# Editing a nanobody against a plant acyl carrier protein

The target was an acyl carrier protein from a flowering plant, a small protein that holds growing fatty acid chains.

Target sequence: MQAARNAIRLLRSFPPPPPAALVWVPAGSRRVSSQASAAAVLLEKQEVTDRVLDLLRSCPFIDPSKVSPTANFKNDLQLDMLDNVQVMVAVEEEFAVEIPNSEADKISSAAHLIDYIAAHPQAK

Starting nanobody: EVQLVESGGGLVQTGDSLRLSCAASGSLSSINTWAWFRQAPGKQRELVARVNDDDNTKYADFAKVRFTISRDTAKQTVYLQMSSLRPEDTAVYYCAVESGDSLYWGQGTQVTVSS

Predicted complex (target, then binder):
């Protein structure tokens, strides 16, 4: 049953609980401070950008001078596929998320990564 | 089409050694890099070691002293010699191969180190 075990393993890493939906029950959303206390608080895109860039510059296999918010992992940072795996693991640790392999395979640039994390309801 | 088969895992005691093997079946056009990753329960997958086609190796800090990666190109096989095993080495160990524009993964072999 390898396929079933792989599906279970992927399912465990893929479906984080979506507590954010309960935060927006009524349109009577309160002032900004109430929204900040909710589990649905998304990270601000500039904060995500800054943290992603710092993370990429800290990787020993990345030339920090080539890091930019739009850098392509293969073409600009010259990462191979195993380097990409290491980057995604570092991202998971930095933002306390799990990135399923199907999503990680689609992330090919800093811009894609920043957008993914900024939209992630569980990212911290 | 290409399959990676890991072997050599098992239950051992603290201080023991194990040798993991990973054999590629099928035709690989060119192999750029072999690697071992591991994933402990409740933790993220992490690199253990990698070796490229000119025998340059890289190791995670925890592996630098205790583990050795090697390969046999004729057999399309990569090995991980693990020494002085500790309970924190308990994980599923995955073989990975970068060949051309493709990345292949094995299904993993369990290594369990008891106190």
């Amino acid at each position: 049953m390898q396929a079933a075990r792989n599906a279970i393993r992927l399912l465990r890493s893929f479906p984080p609980p979506p507590p954010a939906a309960l935060v927006w029950v009524p349109a009577g959303s309160r002032r900004v401070s109430s929204q900040a206390s909710a589990a649905a608080v998304l990270l601000e895109k500039q904060e995500v950008t800054d943290r992603v860039l710092d993370l990429l510059r800290s990787c020993p296999f990345i030339d920090p001078s080539k890091v930019s918010p739009t850098a392509n992992f293969k073409n600009d940072l010259q990462l191979d596929m195993l380097d990409n795996v290491q980057v995604m693991v570092a991202v998971e640790e930095e933002f306390a998320v799990e990135i399923p392999n199907s999503e990680a395979d689609k992330i090919s640039s800093a811009a894609h990564l920043i957008d993914y994390i900024a939209a992630h309801p569980q990212a911290k | 089409e290409v399959q990676l088969v890991e072997s050599g895992g098992g239950l051992v005691q603290t201080g023991d050694s194990l040798r993991l093997s990973c054999a590629a079946s099928g035709s690989l056009s060119s192999i750029n890099t072999w690697a071992w990753f591991r994933q402990a329960p409740g933790k993220q997958r992490e690199l253990v070691a990698r070796v490229n086609d000119d025998d340059n190796t890289k190791y995670a800090d925890f592996a630098k002293v205790r583990f050795t990666i090697s390969r046999d190109t004729a057999k399309q096989t990569v090995y991980l010699q693990m020494s002085s095993l500790r309970p924190e080495d308990t994980a599923v160990y995955y073989c990975a191969v970068e060949s051309g524009d493709s990345l292949y993964w094995g299904q993993g072999t369990q290594v369990t180190v008891s106190s």

The site centred on the target's helical Met81, Leu82, Asp83, Val85, Gln86 and Val89, with Asp80 in the adjoining loop: hydrophobic side chains beside two negative charges. The binder initially met the hydrophobic ones with Thr33, Ala35, Phe37, Leu103 and Trp105, while its Arg50 formed salt bridges with both aspartates.

All structures and outcomes here were computed, not measured. Numbering runs sequentially along each chain, without an antibody scheme. Every edit was to the binder, and each design was built from and compared with the best design so far.

## Design 1: D55G and K58R

The thing to know about D55G with K58R is that it strengthened the predicted interaction. Both positions lie in CDR2, and neither had made steady contact. In a shifted pose, Gly55 still made none, but Arg58 packed on the target's Phe61, formed a salt bridge with Asp83 and hydrogen-bonded to Gln86. Arginine's broad, flat tip plausibly reaches more partners than lysine's, though the edits were not separated. Both were carried forward.

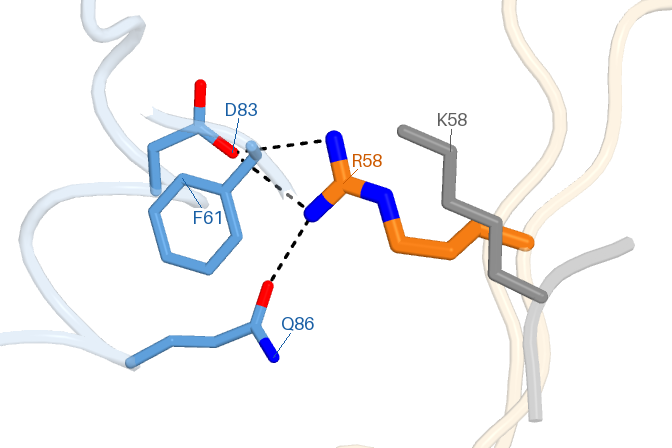
K58R near Phe61, Asp83 and Gln86, with the old side chain gray, the new one orange and target residues blue. Each close-up shows one of several predicted models, with close polar atoms joined by dashes; the description keeps to bonds found in a majority of the models.

## Design 2: N32S and W34M

N32S with W34M, against the best design so far, was roughly a tie in predicted binding. Neither CDR1 position touched the target steadily before or after, which may explain the tolerance. The pair was not kept.

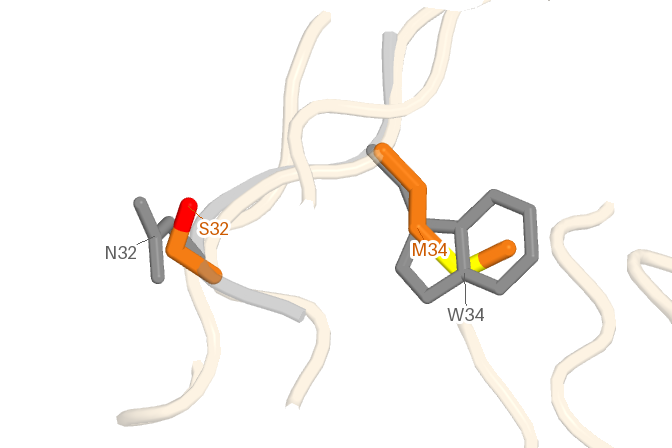
N32S and W34M, with the old binder overlaid on the new pose and no target residue close enough to draw.

## Design 3: A35L, R58K, E98D and L103M

With A35L, R58K, E98D and L103M, predicted recognition deteriorated sharply, and the binder could not be placed reliably. The edits enlarged Ala35 against the target's Leu82, replaced the well-connected Arg58, kept a negative charge at a position near Asp80, and swapped Leu103 for a more flexible chain. Any of these could have contributed.

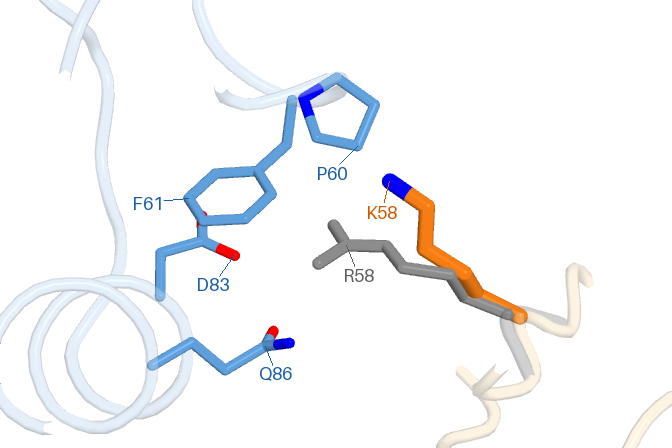
R58K, modelled on the earlier pose, near the target's Phe61, Asp83 and Gln86.

## Design 4: A35N, R50S, D101A and L103F

The takeaway for A35N, R50S, D101A and L103F was much poorer predicted binding, with no dependable pose. Serine cannot reproduce Arg50's salt bridges, and asparagine brought a polar group to a position facing the target's Leu82. In CDR3, Leu103 had packed on Met81 and Leu82, whereas Asp101 had only grazed Lys74 and Met81.

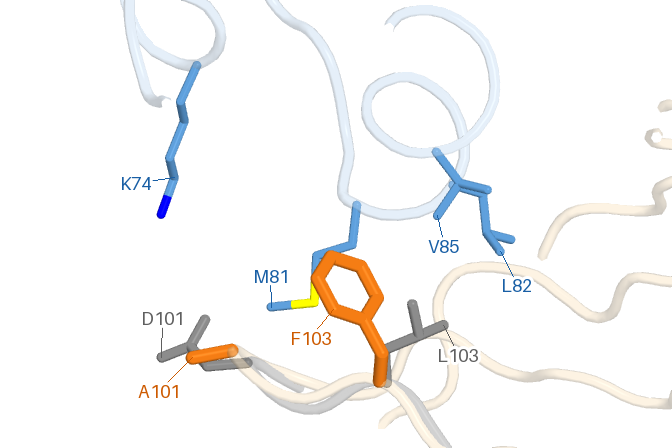
L103F and D101A, modelled on the earlier pose, near the target's Lys74, Met81, Leu82 and Val85.

## Design 5: R50P, A96T, D101I and L103V

Once R50P, A96T, D101I and L103V were introduced, the nanobody became a far weaker predicted binder, with an uncertain placement. Proline removed the charge facing the target's Asp80 and Asp83 and may have distorted the backbone. Valine shortened the reach toward Met81 and Leu82. Positions 96 and 101 had been only marginal contacts.

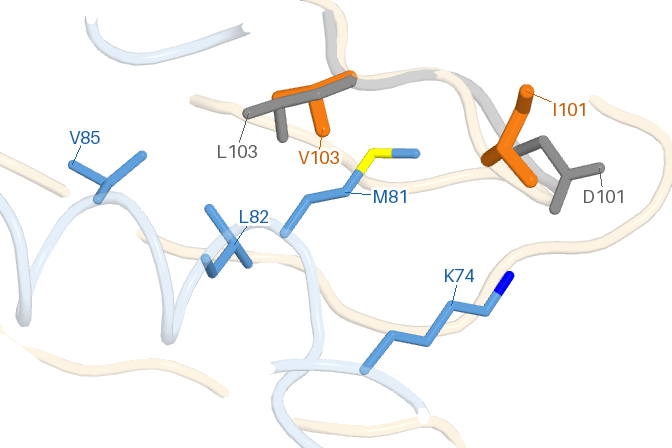
L103V and D101I, modelled on the earlier pose, near the target's Lys74, Met81, Leu82 and Val85.

## Design 6: T33F and R50Y

The predicted outcome for T33F with R50Y was a large loss, and no convincing pose emerged. Both original residues had packed on the target's Leu82. Two aromatic rings may have crowded it, and tyrosine lacks the charge to pair with Asp80 and Asp83.

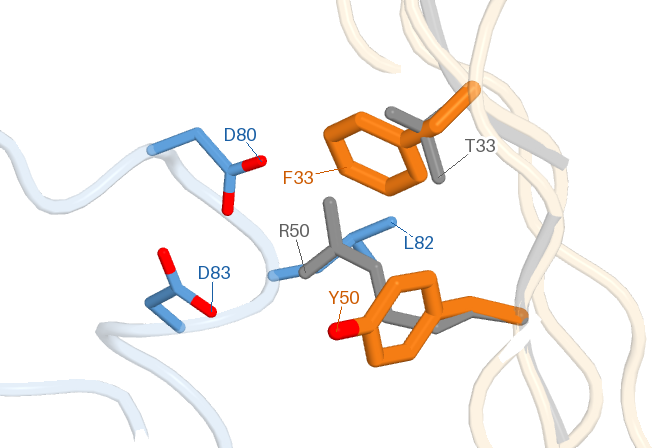
R50Y and T33F, modelled on the earlier pose, near the target's Asp80, Leu82 and Asp83.

## Design 7: W34M and E98I

W34M with E98I strengthened the modelled interaction. Glu98, in CDR3, had packed on the target's Asp80 and Met81 while holding its negative charge close to that aspartate. Ile98 kept the packing, shed the charge and also reached Leu82. The pose shifted, bringing the binder's Trp105 onto Leu82 too.

Met34 made no steady contact. Relieved repulsion and extra hydrophobic packing are therefore a reasonable explanation, although E98I was never tried alone. Both edits were carried forward.

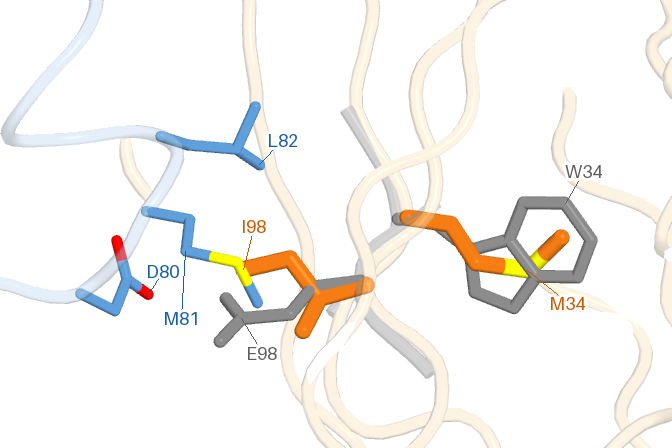
E98I and W34M, with the old binder overlaid on the new pose, and the target's Asp80, Met81 and Leu82.

## Design 8: R58K and S102T

In predicted binding, R58K with S102T left the advantage with the best design so far. Arg58 had packed on the target's Phe61 and paired with Asp83; Lys58 held neither contact. Position 102 merely brushed Met81 either way. The pose moved, and the binder's Trp105 lost its packing on Leu82. Alongside design 1, this suggests that positive charge alone is not enough at position 58.

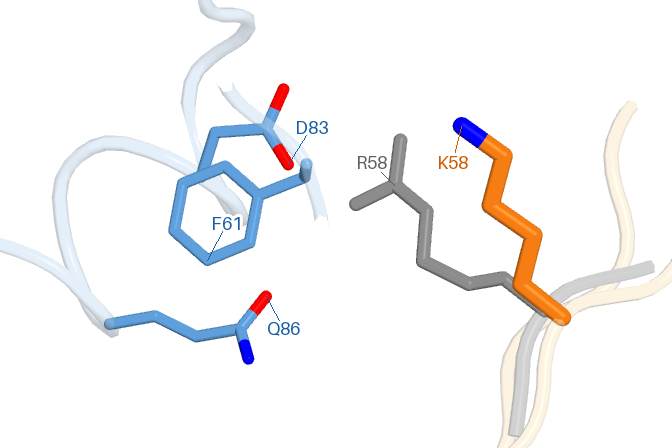
R58K near the target's Phe61, Asp83 and Gln86.

## Design 9: A35W and D101L

With A35W and D101L, predicted recognition deteriorated greatly, leaving no trustworthy pose. Ala35 had only lightly touched the target's Leu82, and Asp101 its Met81. A light contact need not mean spare room, and tryptophan may simply not have fitted.

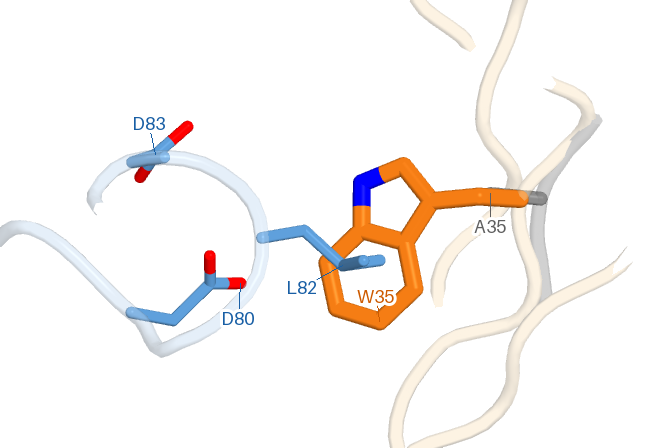
A35W, modelled on the earlier pose, near the target's Asp80, Leu82 and Asp83.

## Design 10: T33Y and R58Y

The takeaway for T33Y with R58Y was a steep decline in predicted binding, without a reliable placement. The first put a large ring where threonine had skimmed the target's Asp80 and Leu82. The second might still pack on Phe61 but could not form a salt bridge with Asp83.

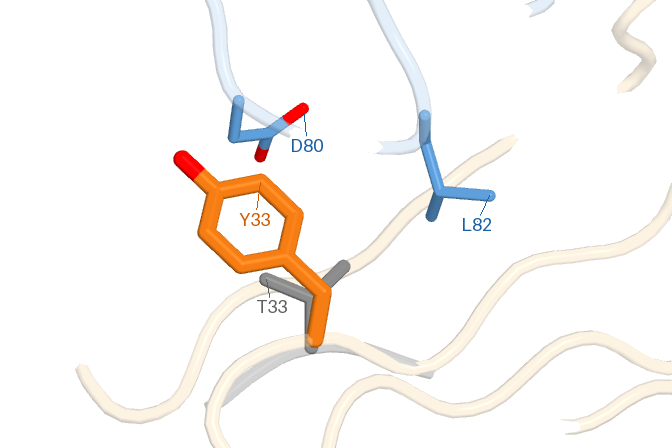
T33Y, modelled on the earlier pose, near the target's Asp80 and Leu82.

## Design 11: R58K and L103K

Once R58K and L103K were introduced, the modelled binder became much weaker and its pose uncertain. Besides giving up Arg58, it carried a charge where Leu103 had packed on the target's Met81 and Leu82. Burying a charge against such side chains is usually costly.

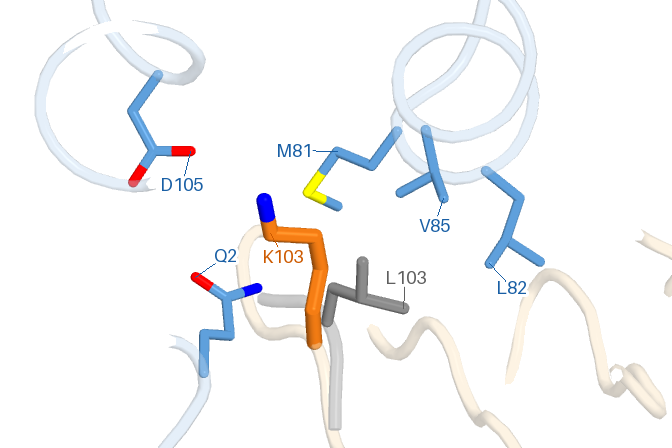
L103K, modelled on the earlier pose, near the target's Met81, Leu82 and Val85.

## Design 12: T33H and A35W

The predicted outcome for T33H with A35W was a heavy loss, with no credible pose. Two small CDR1 residues at the edge of the target's Leu82 both became rings, so crowding is again a plausible cause.

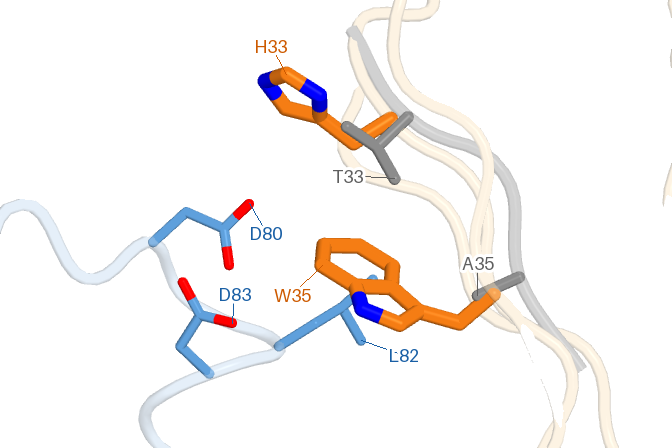
A35W and T33H, modelled on the earlier pose, near the target's Asp80, Leu82 and Asp83.

## Design 13: R50V, D101I, S102F and L103S

R50V, D101I, S102F and L103S greatly weakened the predicted interaction, and the binder's position became unclear. Arg50's salt bridging and Leu103's hydrophobic bulk were removed together. Greasier residues at 101 and 102, positions that had just grazed the target's Met81, evidently did not compensate.

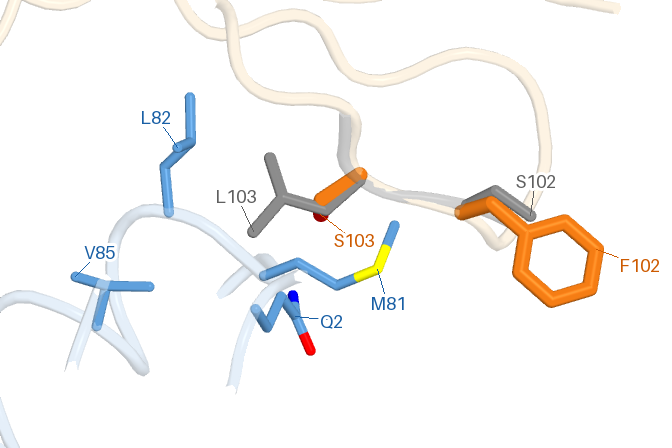
L103S and S102F, modelled on the earlier pose, near the target's Met81, Leu82 and Val85.

## Design 14: L28T, N32S, T33V and N52D

L28T, N32S, T33V and N52D gave the variant the advantage in predicted binding. Thr33 had by then been only brushing the target's Asp80 and Leu82, whereas Val33 packed on Leu82. Valine replaces threonine's hydroxyl with a methyl, adding hydrophobic surface with little extra bulk.

The other edited positions made no steady contact before or after. The pose also shifted, and the binder's framework Gln44 gained a hydrogen bond to the target's Glu92, so no single edit can take the credit. All four were carried forward.

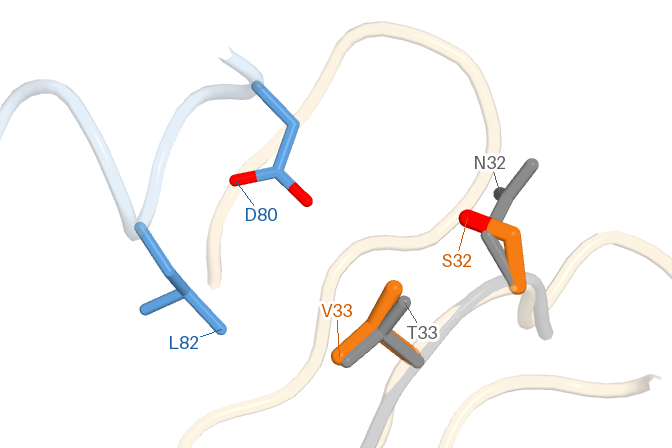
T33V and N32S, with the old binder overlaid on the new pose, and the target's Asp80 and Leu82.

## Design 15: R58K and L103W

With R58K and L103W, predicted recognition fell off sharply, and no pose was dependable. Lysine had already failed to hold Arg58's contacts, and tryptophan may have been too large for Leu103's place against the target's Met81 and Leu82.

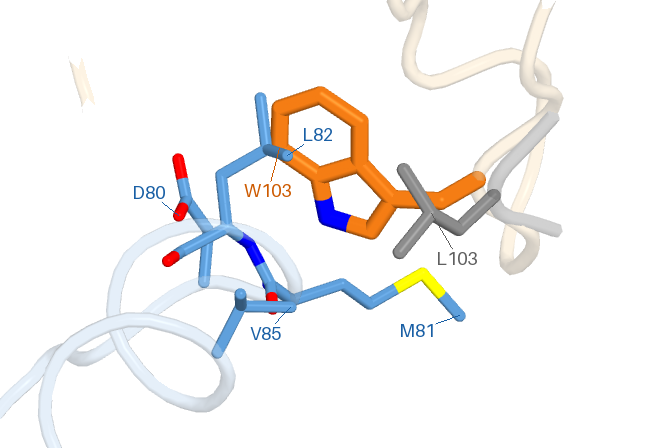
L103W, modelled on the earlier pose, near the target's Asp80, Met81, Leu82 and Val85.

## Design 16: I98L and L103F

The takeaway for I98L with L103F was far poorer predicted binding and an unresolved placement. Both original residues had packed on the target's Met81 and Leu82, and both replacements were still hydrophobic. Shape therefore probably mattered at one or both positions.

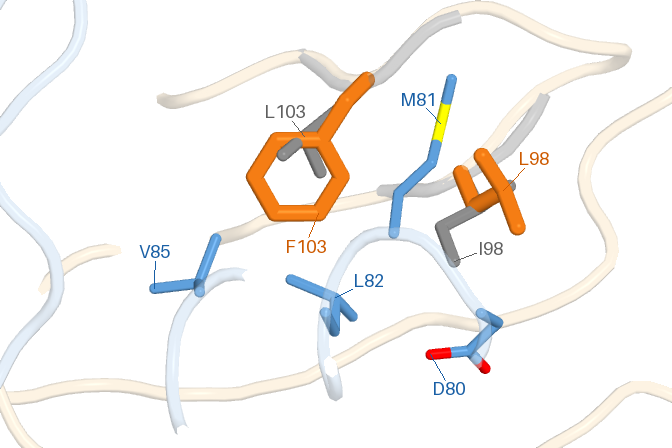
L103F and I98L, modelled on the earlier pose, near the target's Asp80, Met81, Leu82 and Val85.

## Design 17: R50P, A96G, L103F and Y104H

Once R50P, A96G, L103F and Y104H were introduced, the predicted binder was much weaker, with no reliable pose. Ala96 had scarcely touched the target, and Tyr104 had no steady contact. Losing Arg50's salt bridges and reshaping Leu103 are likelier causes, though neither was isolated.

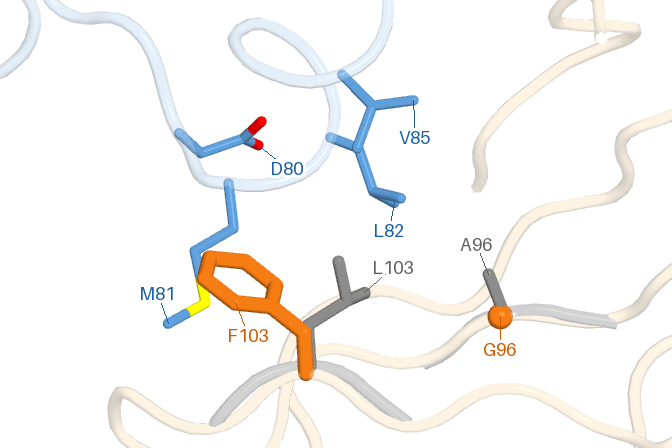
L103F and A96G, modelled on the earlier pose, near the target's Asp80, Met81, Leu82 and Val85.

## The final design

Design 14 was the best overall, carrying L28T, N32S, T33V, W34M, N52D, D55G, K58R and E98I. Its predicted binding was far better than the starting nanobody's, though confidence in the modelled interface was only moderate.

Final sequence: EVQLVESGGGLVQTGDSLRLSCAASGSTSSISVMAWFRQAPGKQRELVARVDDDGNTRYADFAKVRFTISRDTAKQTVYLQMSSLRPEDTAVYYCAVISGDSLYWGQGTQVTVSS

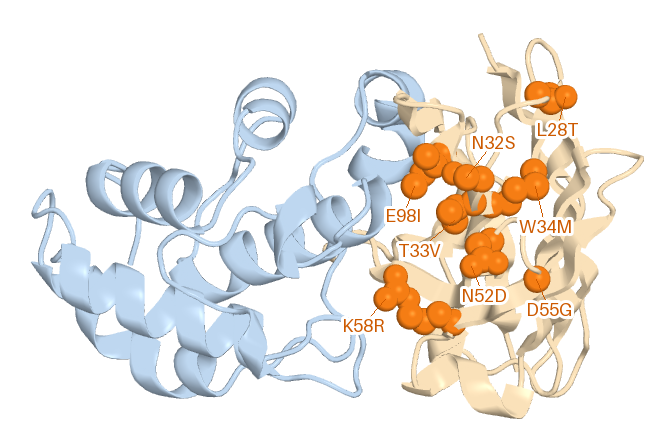
The final complex, with the target pale blue, the binder pale orange and side chains that differ from the start as orange spheres.

## What this target wants

The predictions favor a close-fitting hydrophobic cluster around the target's Met81, Leu82 and Val85, supplied by the binder's Val33, Phe37, Ile98, Leu103 and Trp105. Beside it, they favor two arginines: Arg50 pairing with Asp80 and Asp83, and Arg58 pairing with Asp83 while packing on Phe61. The framework extended the interface, with Leu47 on the target's Gln86, Gln44 on Val89 and Glu92, and Tyr94 on Leu11.

They argue against negative charge at binder position 98, rings at 33, anything larger than alanine at 35, and replacing Arg50, Arg58 or Leu103. Because the edits came in groups, these cautions rest on recurring patterns. Overall, the predictions favor keeping both arginines and covering Leu82 without crowding it.